Side-chain replacements in a minibinder against an Ignavibacterium DUF86 protein

The target was a DUF86 domain-containing protein from Ignavibacterium, possibly a single domain of it.

Target sequence: MHDKEVLEKHLNALYLNLKNLEKHKGISESDLRNNIDLLWILERGIYLSLQNIFDTFVHYIVSYLNDEWESYADIAEVLFRNNIIDQEKKQLLIQMAGFRNRLSHDYLGLDNKVLIEIVNNRLDDFYYFAKIISNLIDENDH

Its site was mostly helical, comprising the stretch from Gln87 to Arg102, residues between Val114 and Phe126, and Glu77, with Ala73 and Asp74 in a loop. The starting binder had 81 residues and was the first running best.

Starting sequence: MKITVKELKEILEEKSKDVEFTPTPKTYLDEEDINNLSSEEFLKENKSEENIKTIYAIIIEALKNIPEDKILDVDISGVLR

Co-folded model of the target and the binder:
Amino acid sequence: MHDKEVLEKHLNALYLNLKNLEKHKGISESDLRNNIDLLWILERGIYLSLQNIFDTFVHYIVSYLNDEWESYADIAEVLFRNNIIDQEKKQLLIQMAGFRNRLSHDYLGLDNKVLIEIVNNRLDDFYYFAKIISNLIDENDH
Amino acid sequence: MKITVKELKEILEEKSKDVEFTPTPKTYLDEEDINNLSSEEFLKENKSEENIKTIYAIIIEALKNIPEDKILDVDISGVLR
């Protein structure tokens, strides 16, 4: 598969996941307490969105930057030193890497308040990085 | 380990001197996020010293929203190495 086609496939999947998460904006803590299926959908949707963002940036770094990386948190430094994101967005992506790491190791899932915060107030952070990926595809038909 | 917010801030400030950091007053990290970011498991994945110092600064910023005398039960084994 051509590297551009791989990036586009990841981007389309990411937008689909985010659109599905947006359907749940306005949820409350009682909504989650009364509906375990909703809790699982949100946890999985958030995890998949994070995984997609990082895996897409890894693909970009390997295919287009020929740069080195060791962990998802290191991806933020690579993007920063290549002038793709600024310091503020580097810090945000590091937080998202930590959060993805927390999700992969948590036997009991997230605190409901964290899920509510992400779905209601933090999806723009995910859309920001989706837009970065979109711009990289358009600008660098490498 | 059990440590006050004040004590943790002091350790992290020493280890992150001169780091480039953009203040983010809307940081929404909870105590479990702090515990994860400070853990040896997460920190050992980072090759960049600048990135590690940035993680410390992120934690310091989050701790500003918590009373300094509050005792946290956090894994700081990665910080203390």
């Amino acid at each position: 598969m051509h590297d551009k086609e791989v990036l586009e496939k990841h981007l389309n999947a990411l937008y689909l996941n985010l659109k599905n998460l947006e359907k749940h904006k306005g949820i409350s803590e009682s909504d989650l307490r009364n509906n375990i299926d909703l809790l699982w959908i949100l946890e999985r949707g958030i995890y998949l969105s994070l995984q997609n963002i990082f895996d897409t940036f890894v693909h970009y770094i390997v295919s287009y930057l020929n740069d080195e990386w060791e962990s998802y948190a290191d991806i933020a430094e690579v993007l920063f030193r290549n002038n793709i994101i600024d310091q503020e967005k580097k810090q945000l992506l590091i937080q998202m890497a930590g959060f993805r790491n927390r999700l992969s190791h948590d036997y009991l899932g997230l605190d409901n308040k964290v899920l509510i915060e992400i779905v209601n107030n933090r999806l723009d952070d995910f859309y920001y990085f989706a837009k970065i990926i979109s711009n990289l595809i358009d600008e660098n038909d490498h | 380990m059990k440590i006050t917010v004040k004590e943790l801030k002091e350790i992290l400030e020493e280890k992150s001197k001169d780091v480039e950091f953009t203040p983010t007053p809307k940081t929404y990290l909870d105590e479990e996020d702090i515990n994860n970011l400070s853990s040896e498991e997460f920190l050992k994945e980072n090759k960049s010293e600048e990135n590690i110092k940035t993680i410390y600064a992120i934690i310091i910023e989050a701790l500003k929203n918590i009373p300094e005398d509050k005792i946290l039960d956090v894994d700081i084994s990665g910080v203390l190495r």

All structures and binding effects described here, however plausible, were computed and not measured. Every replacement was made in the binder.

1. With phenylalanine in place of Leu29 and leucine in place of Asn46, the variant was far less likely to bind, by the model. Leu29 had made no steady contact, and Asn46 had only grazed the target's Ser71, Ala73 and Asp74. No reliable complex emerged. Leucine may have suited that polar patch poorly, but the two effects could not be separated.

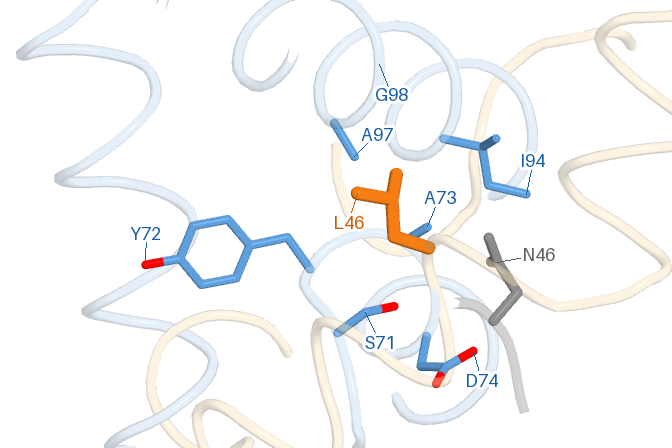
Leucine in place of Asn46, overlaid on the earlier pose near target Ser71, Ala73 and Asp74, with the old side chain gray, the new one orange and target residues blue. Here and below, any dashes link polar atoms that lie close in one sampled model; the text follows the consensus of the predictions, so the two can differ.

2. Proline in place of Leu37, with methionine in place of Glu41, was predicted to impair binding severely. The original residues had merely brushed the target's Gly98 and His105, respectively, and the variant could not be placed with confidence. Proline lacks a backbone NH and may have disrupted the binder's second helix.

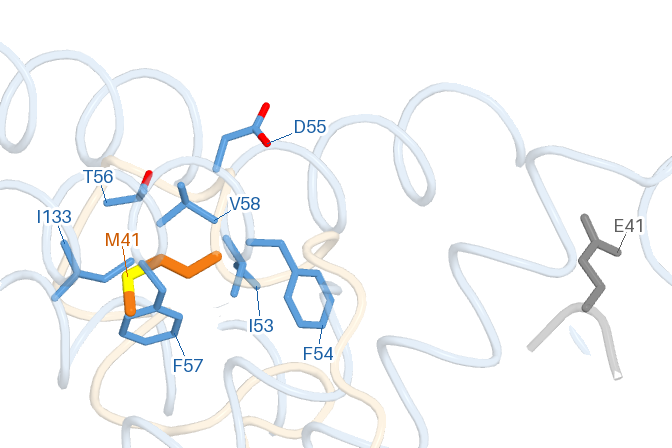
Methionine in place of Glu41, overlaid on the earlier pose, with target Phe54, Asp55 and Phe57.

3. Lysine in place of Glu20 and tyrosine in place of Phe21 gave a much poorer predicted binder. Glu20 had rested on the target's Gln87 and hydrogen-bonded to it through its backbone, while Phe21 had lain against Gln91. The new pose was uncertain, leaving open whether the reversed charge or the added hydroxyl mattered.

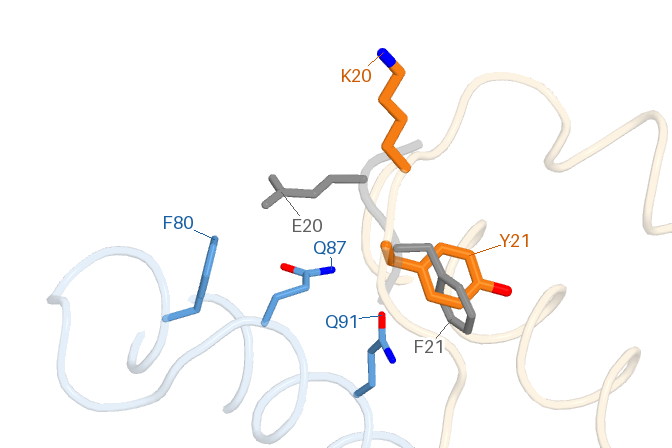
Lysine and tyrosine in place of Glu20 and Phe21, with target Gln87 and Gln91.

4. Histidines in place of both Glu45 and Ser48 were far inferior by the score. Glu45 had packed against the target's Ser71 and made a backbone hydrogen bond to it, and Ser48 had skimmed Asp74 and Glu77. No dependable pose was found, and these few contacts did not explain so large a loss.

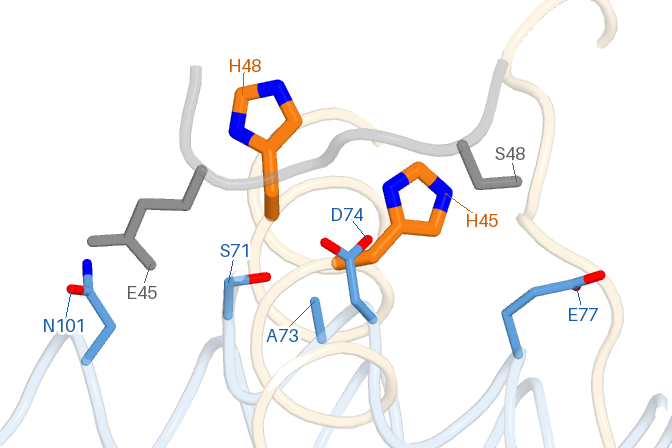
Histidines in place of Glu45 and Ser48, overlaid on the earlier pose near target Ser71, Asp74 and Glu77.

5. Asparagine in place of Lys26, with arginine in place of Asn46, was predicted to improve binding, and the variant became the running best. Position 26 went from no steady contact to a faint one with the target's Gln95. Arg46 turned a marginal contact into a hydrogen bond with target Ser71 and a salt bridge with Asp74. That charge pairing plausibly helped, although neither replacement was tested alone.

The binder's loop contacts also shifted. Phe21 gained packing on target Gln87, and Thr24 gained hydrogen bonds to Glu88 and Gln91, while Glu20 left target Gln87 and Tyr28 left target Arg122.

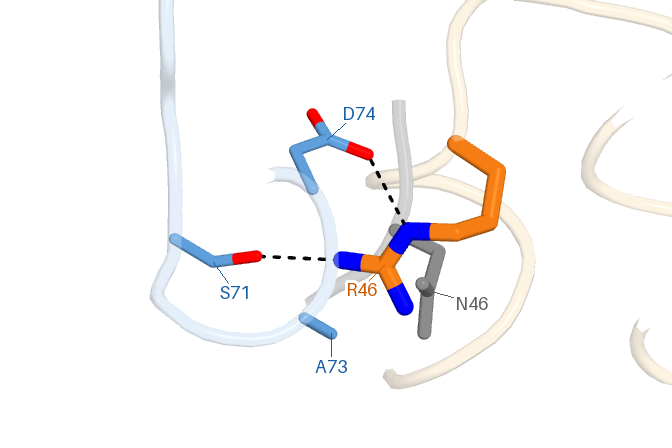
Arginine in place of Asn46, with target Ser71, Ala73 and Asp74.

6. With isoleucine in place of Ala57, the design was much less likely to bind, by the model. Ala57, in the fourth helix, had no steady target contact, yet the variant lacked a trustworthy pose. The larger, branched side chain may have crowded the binder's own fold.

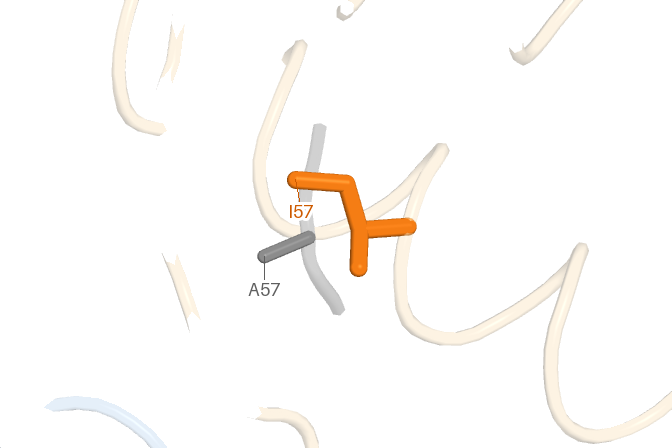
Isoleucine in place of Ala57, with no target residue near enough to be drawn.

7. A far poorer predicted binder resulted from arginine in place of Tyr28 and valine in place of Leu29. In the running best, Tyr28 sat among the target's Leu92, Gln95, Met96, Phe99, Ile118 and Phe126, hydrogen-bonding to Asp125 and, through its backbone, to Gln95. Leu29 now lay on target Gln95 and Gly98. The variant had no reliable placement. Losing an aromatic ring from a largely hydrophobic pocket was a likely cause, though valine may have contributed.

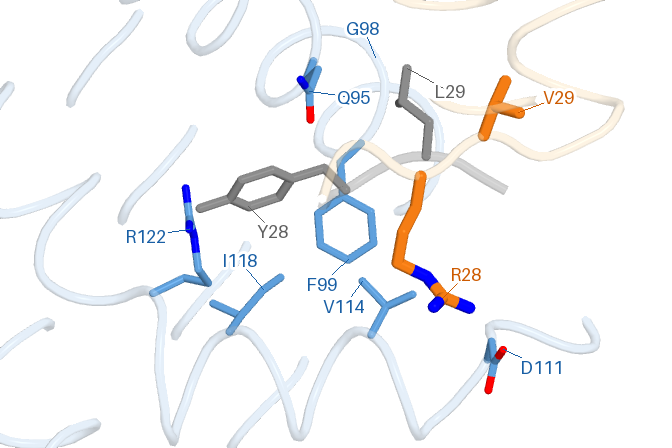
Arginine and valine in place of Tyr28 and Leu29, overlaid on the earlier pose near target Gln95, Phe99 and Ile118.

8. Tyrosine in place of Asn36 was superior by the score and was carried forward. Asn36, in the second helix, had by then only a glancing contact with the target's Asn101, whereas tyrosine packed against it. The broad ring probably covered surface that the shorter amide could scarcely reach.

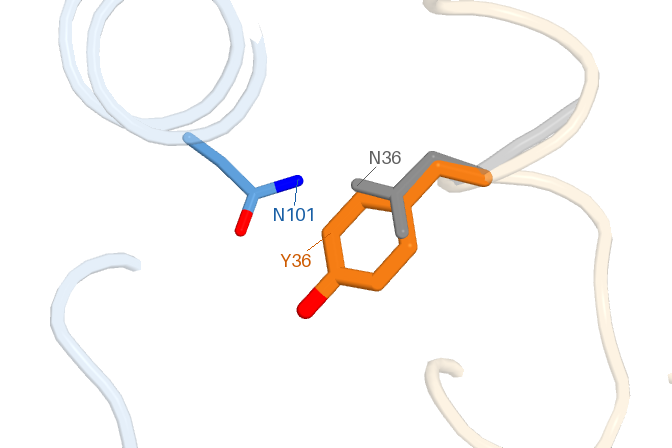
Tyrosine in place of Asn36, with target Asn101.

9. Glutamate in place of Pro23 and serine in place of Asp30 were predicted to impair binding greatly. Position 23 lost its faint contact with the target's Gln91, and the salt bridge from Asp30 to target Arg102 became a hydrogen bond from serine. The loop rearranged: Glu20, Thr22 and Thr24 gained contacts, but Phe21 left target Gln87 and Thr24 lost its earlier hydrogen bonds. Losing either the charge pair or proline's rigidity could have been responsible.

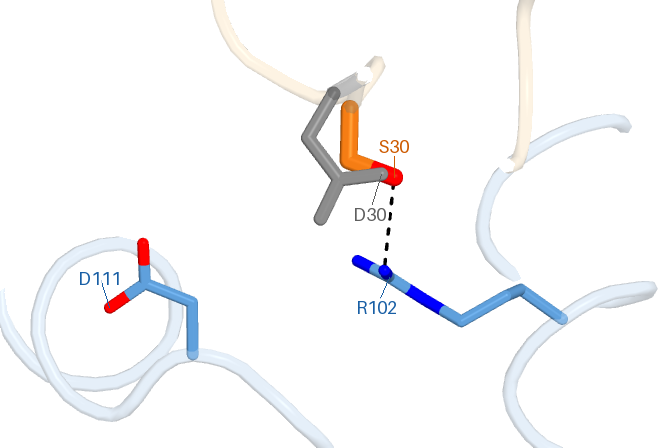
Serine in place of Asp30, with target Arg102 and Asp111.

10. Asparagine in place of Thr24 made the design far less likely to bind, by the model. Thr24 had hydrogen-bonded to the backbone of the target's Glu88, and had met Gln91 through both packing and a backbone hydrogen bond. No confident complex was obtained. Although also polar, asparagine presumably could not reproduce the geometry of threonine's hydroxyl and methyl groups.

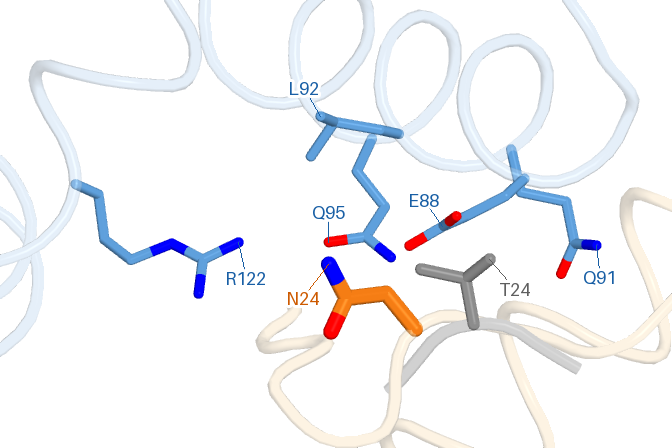
Asparagine in place of Thr24, overlaid on the earlier pose near target Glu88 and Gln91.

11. The variant with isoleucine in place of Thr27 was markedly inferior by the score. Thr27 had made a backbone hydrogen bond to the target's Gln95 and leaned on Arg122, and the new pose was unresolved. Isoleucine kept the branching but added bulk and removed the hydroxyl, which may have fitted poorly beside a charged residue.

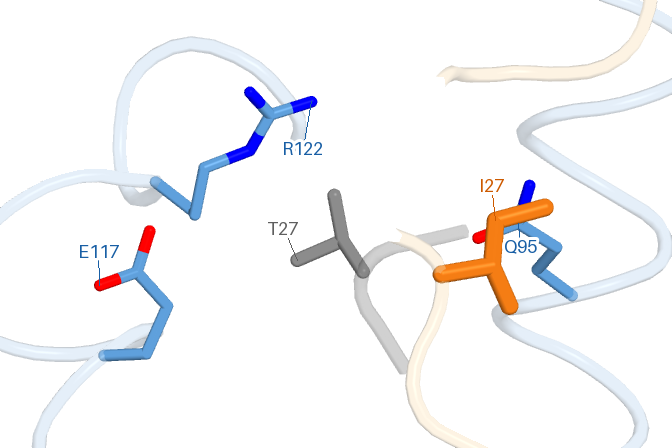
Isoleucine in place of Thr27, overlaid on the earlier pose near target Gln95 and Arg122.

12. Lysine in place of Pro25, with tyrosine in place of Asn51, produced a much poorer predicted binder. Pro25 had hydrogen-bonded through its backbone to the target's Gln95, and Asn51 had rested against target Glu77. The variant could not be positioned reliably. A loosened loop and crowding at the fourth helix were both possible explanations.

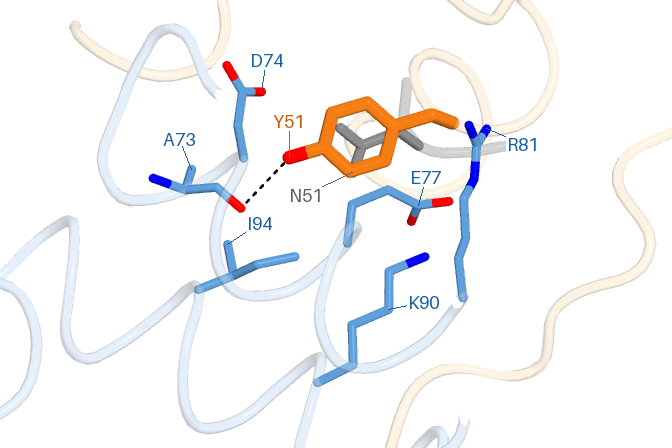
Tyrosine in place of Asn51, with target Asp74, Glu77 and Lys90.

13. Serine in place of Tyr28 was predicted to impair binding sharply. No credible pose remained after this single replacement, which showed how much the modelled complex depended on the tyrosine. Serine retained a hydroxyl but was presumably too short to fill the target's pocket or reach its Asp125.

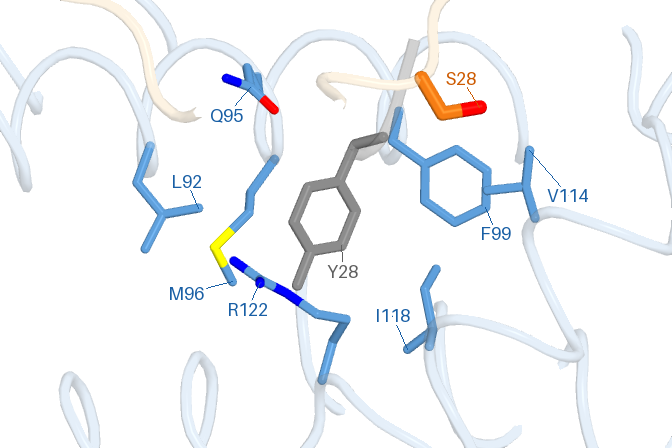
Serine in place of Tyr28, overlaid on the earlier pose near target Leu92, Met96, Phe99 and Ile118.

14. With glycine in place of Pro25 and alanine in place of Tyr28, binding was far less likely, by the model. Both original residues had made backbone hydrogen bonds to the target's Gln95, and the variant had no dependable pose. Emptying the tyrosine's pocket may have been enough, given variant 13, and glycine's flexibility could have added to the loss.

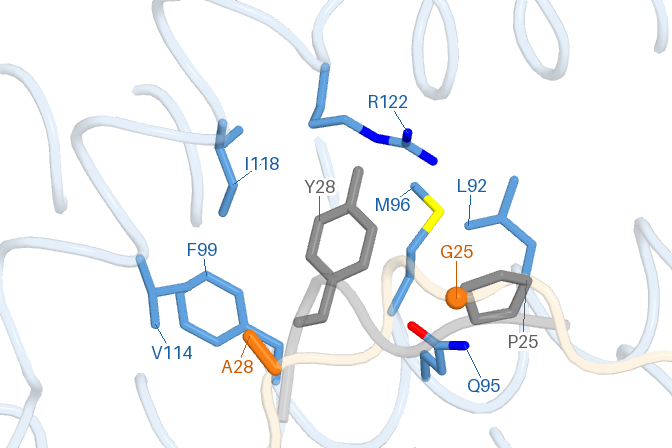
Glycine and alanine in place of Pro25 and Tyr28, overlaid on the earlier pose near target Gln95, Met96 and Phe99.

15. Threonine in place of Ser16 and tyrosine in place of Phe42 gave a better predicted binder, which became the running best. Position 16 had no steady contact before or after, and position 42 exchanged packing on the target's Ala73 for a light touch on Ile94. Arg46 traded its hydrogen bond to target Ser71 for one to the Ala73 backbone, and the binder's Thr54 gained one to target Gln87.

Near target Glu70, the binder lost both a like-charge approach by Glu45 and a salt bridge from Lys47. The gain therefore seemed indirect and could not be assigned to either replacement.

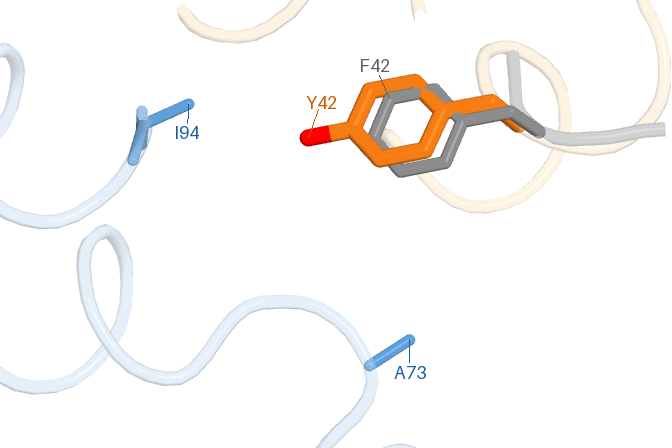
Tyrosine in place of Phe42, with target Ala73 and Ile94.

16. Alanine in place of Ser48 was far inferior by the score. Ser48 had only brushed the target's Glu77, so its contacts did not explain why no reliable pose was found. Its hydroxyl may instead have stabilized the approach to the binder's fourth helix.

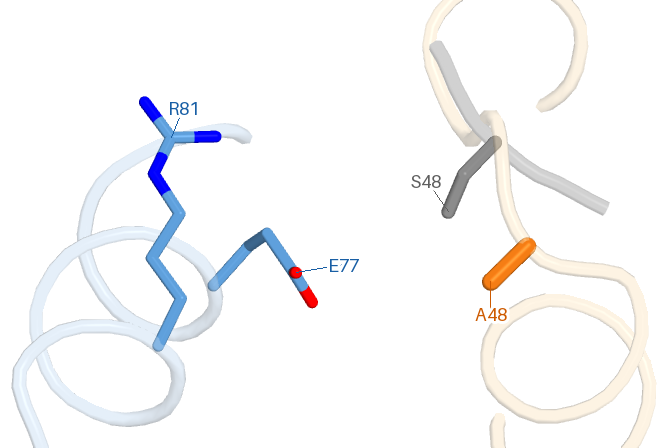
Alanine in place of Ser48, with target Glu77 and Arg81.

17. Arginine in place of Glu45, with glutamate in place of Ser48, was predicted to impair binding heavily. The original residues had just grazed the target's Ala73 and Glu77, respectively, and the variant's placement was uncertain. Glu48 might have been repelled by target Glu77, but loss of the serine itself would also fit variants 4 and 16.

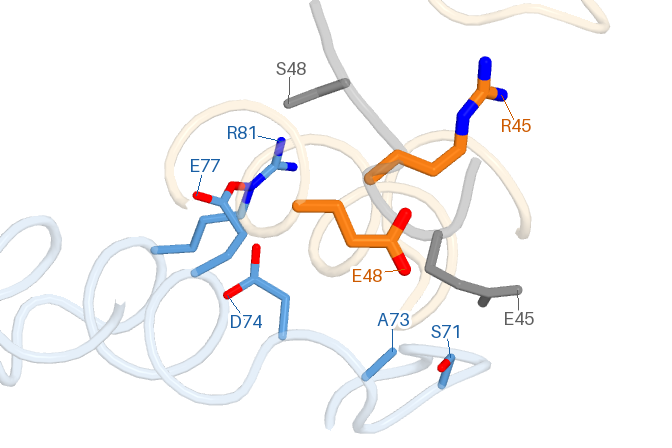
Arginine and glutamate in place of Glu45 and Ser48, overlaid on the earlier pose near target Ala73, Asp74 and Glu77.

The best design overall was variant 15, which carried Thr16, Asn26, Tyr36, Tyr42 and Arg46. It was a far better predicted binder than the starting design, and its interface was modelled with confidence.

Final sequence: MKITVKELKEILEEKTKDVEFTPTPNTYLDEEDINYLSSEEYLKERKSEENIKTIYAIIIEALKNIPEDKILDVDISGVLR

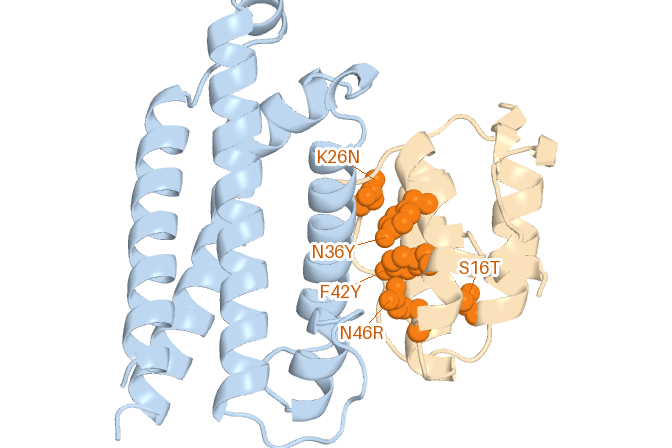
The final complex, with the target pale blue, the binder pale orange and side chains differing from the start as orange spheres.

The predictions favored a binder loop running along the target's Gln91 and Gln95, held by backbone hydrogen bonds from Thr22, Thr24, Pro25, Thr27 and Tyr28 and flanked by nonpolar Phe21 and Leu29. Tyrosine at position 28 supplied both a ring for the hydrophobic pocket and a hydroxyl for target Asp125, and compact threonines were preferred at 24 and 27.

Around this loop, the favored design paired acidic residues at 30 and 33 with target Arg102, arginine at 46 with target Asp74, and an aromatic ring at 36 with target Asn101. The binder's Ile55 and Ile58 covered target Ile94, while its Asn51 and Thr54 hydrogen-bonded to target Asp74 and Gln87.

The predictions argued against shrinking Tyr28, enlarging Thr24, Thr27 or Ala57, and removing the hydroxyl of Ser48, even though the last two positions made little or no target contact. Less certainly, because these came in pairs, they disfavored removing the loop prolines or the charge at 30, and placing proline in the second helix.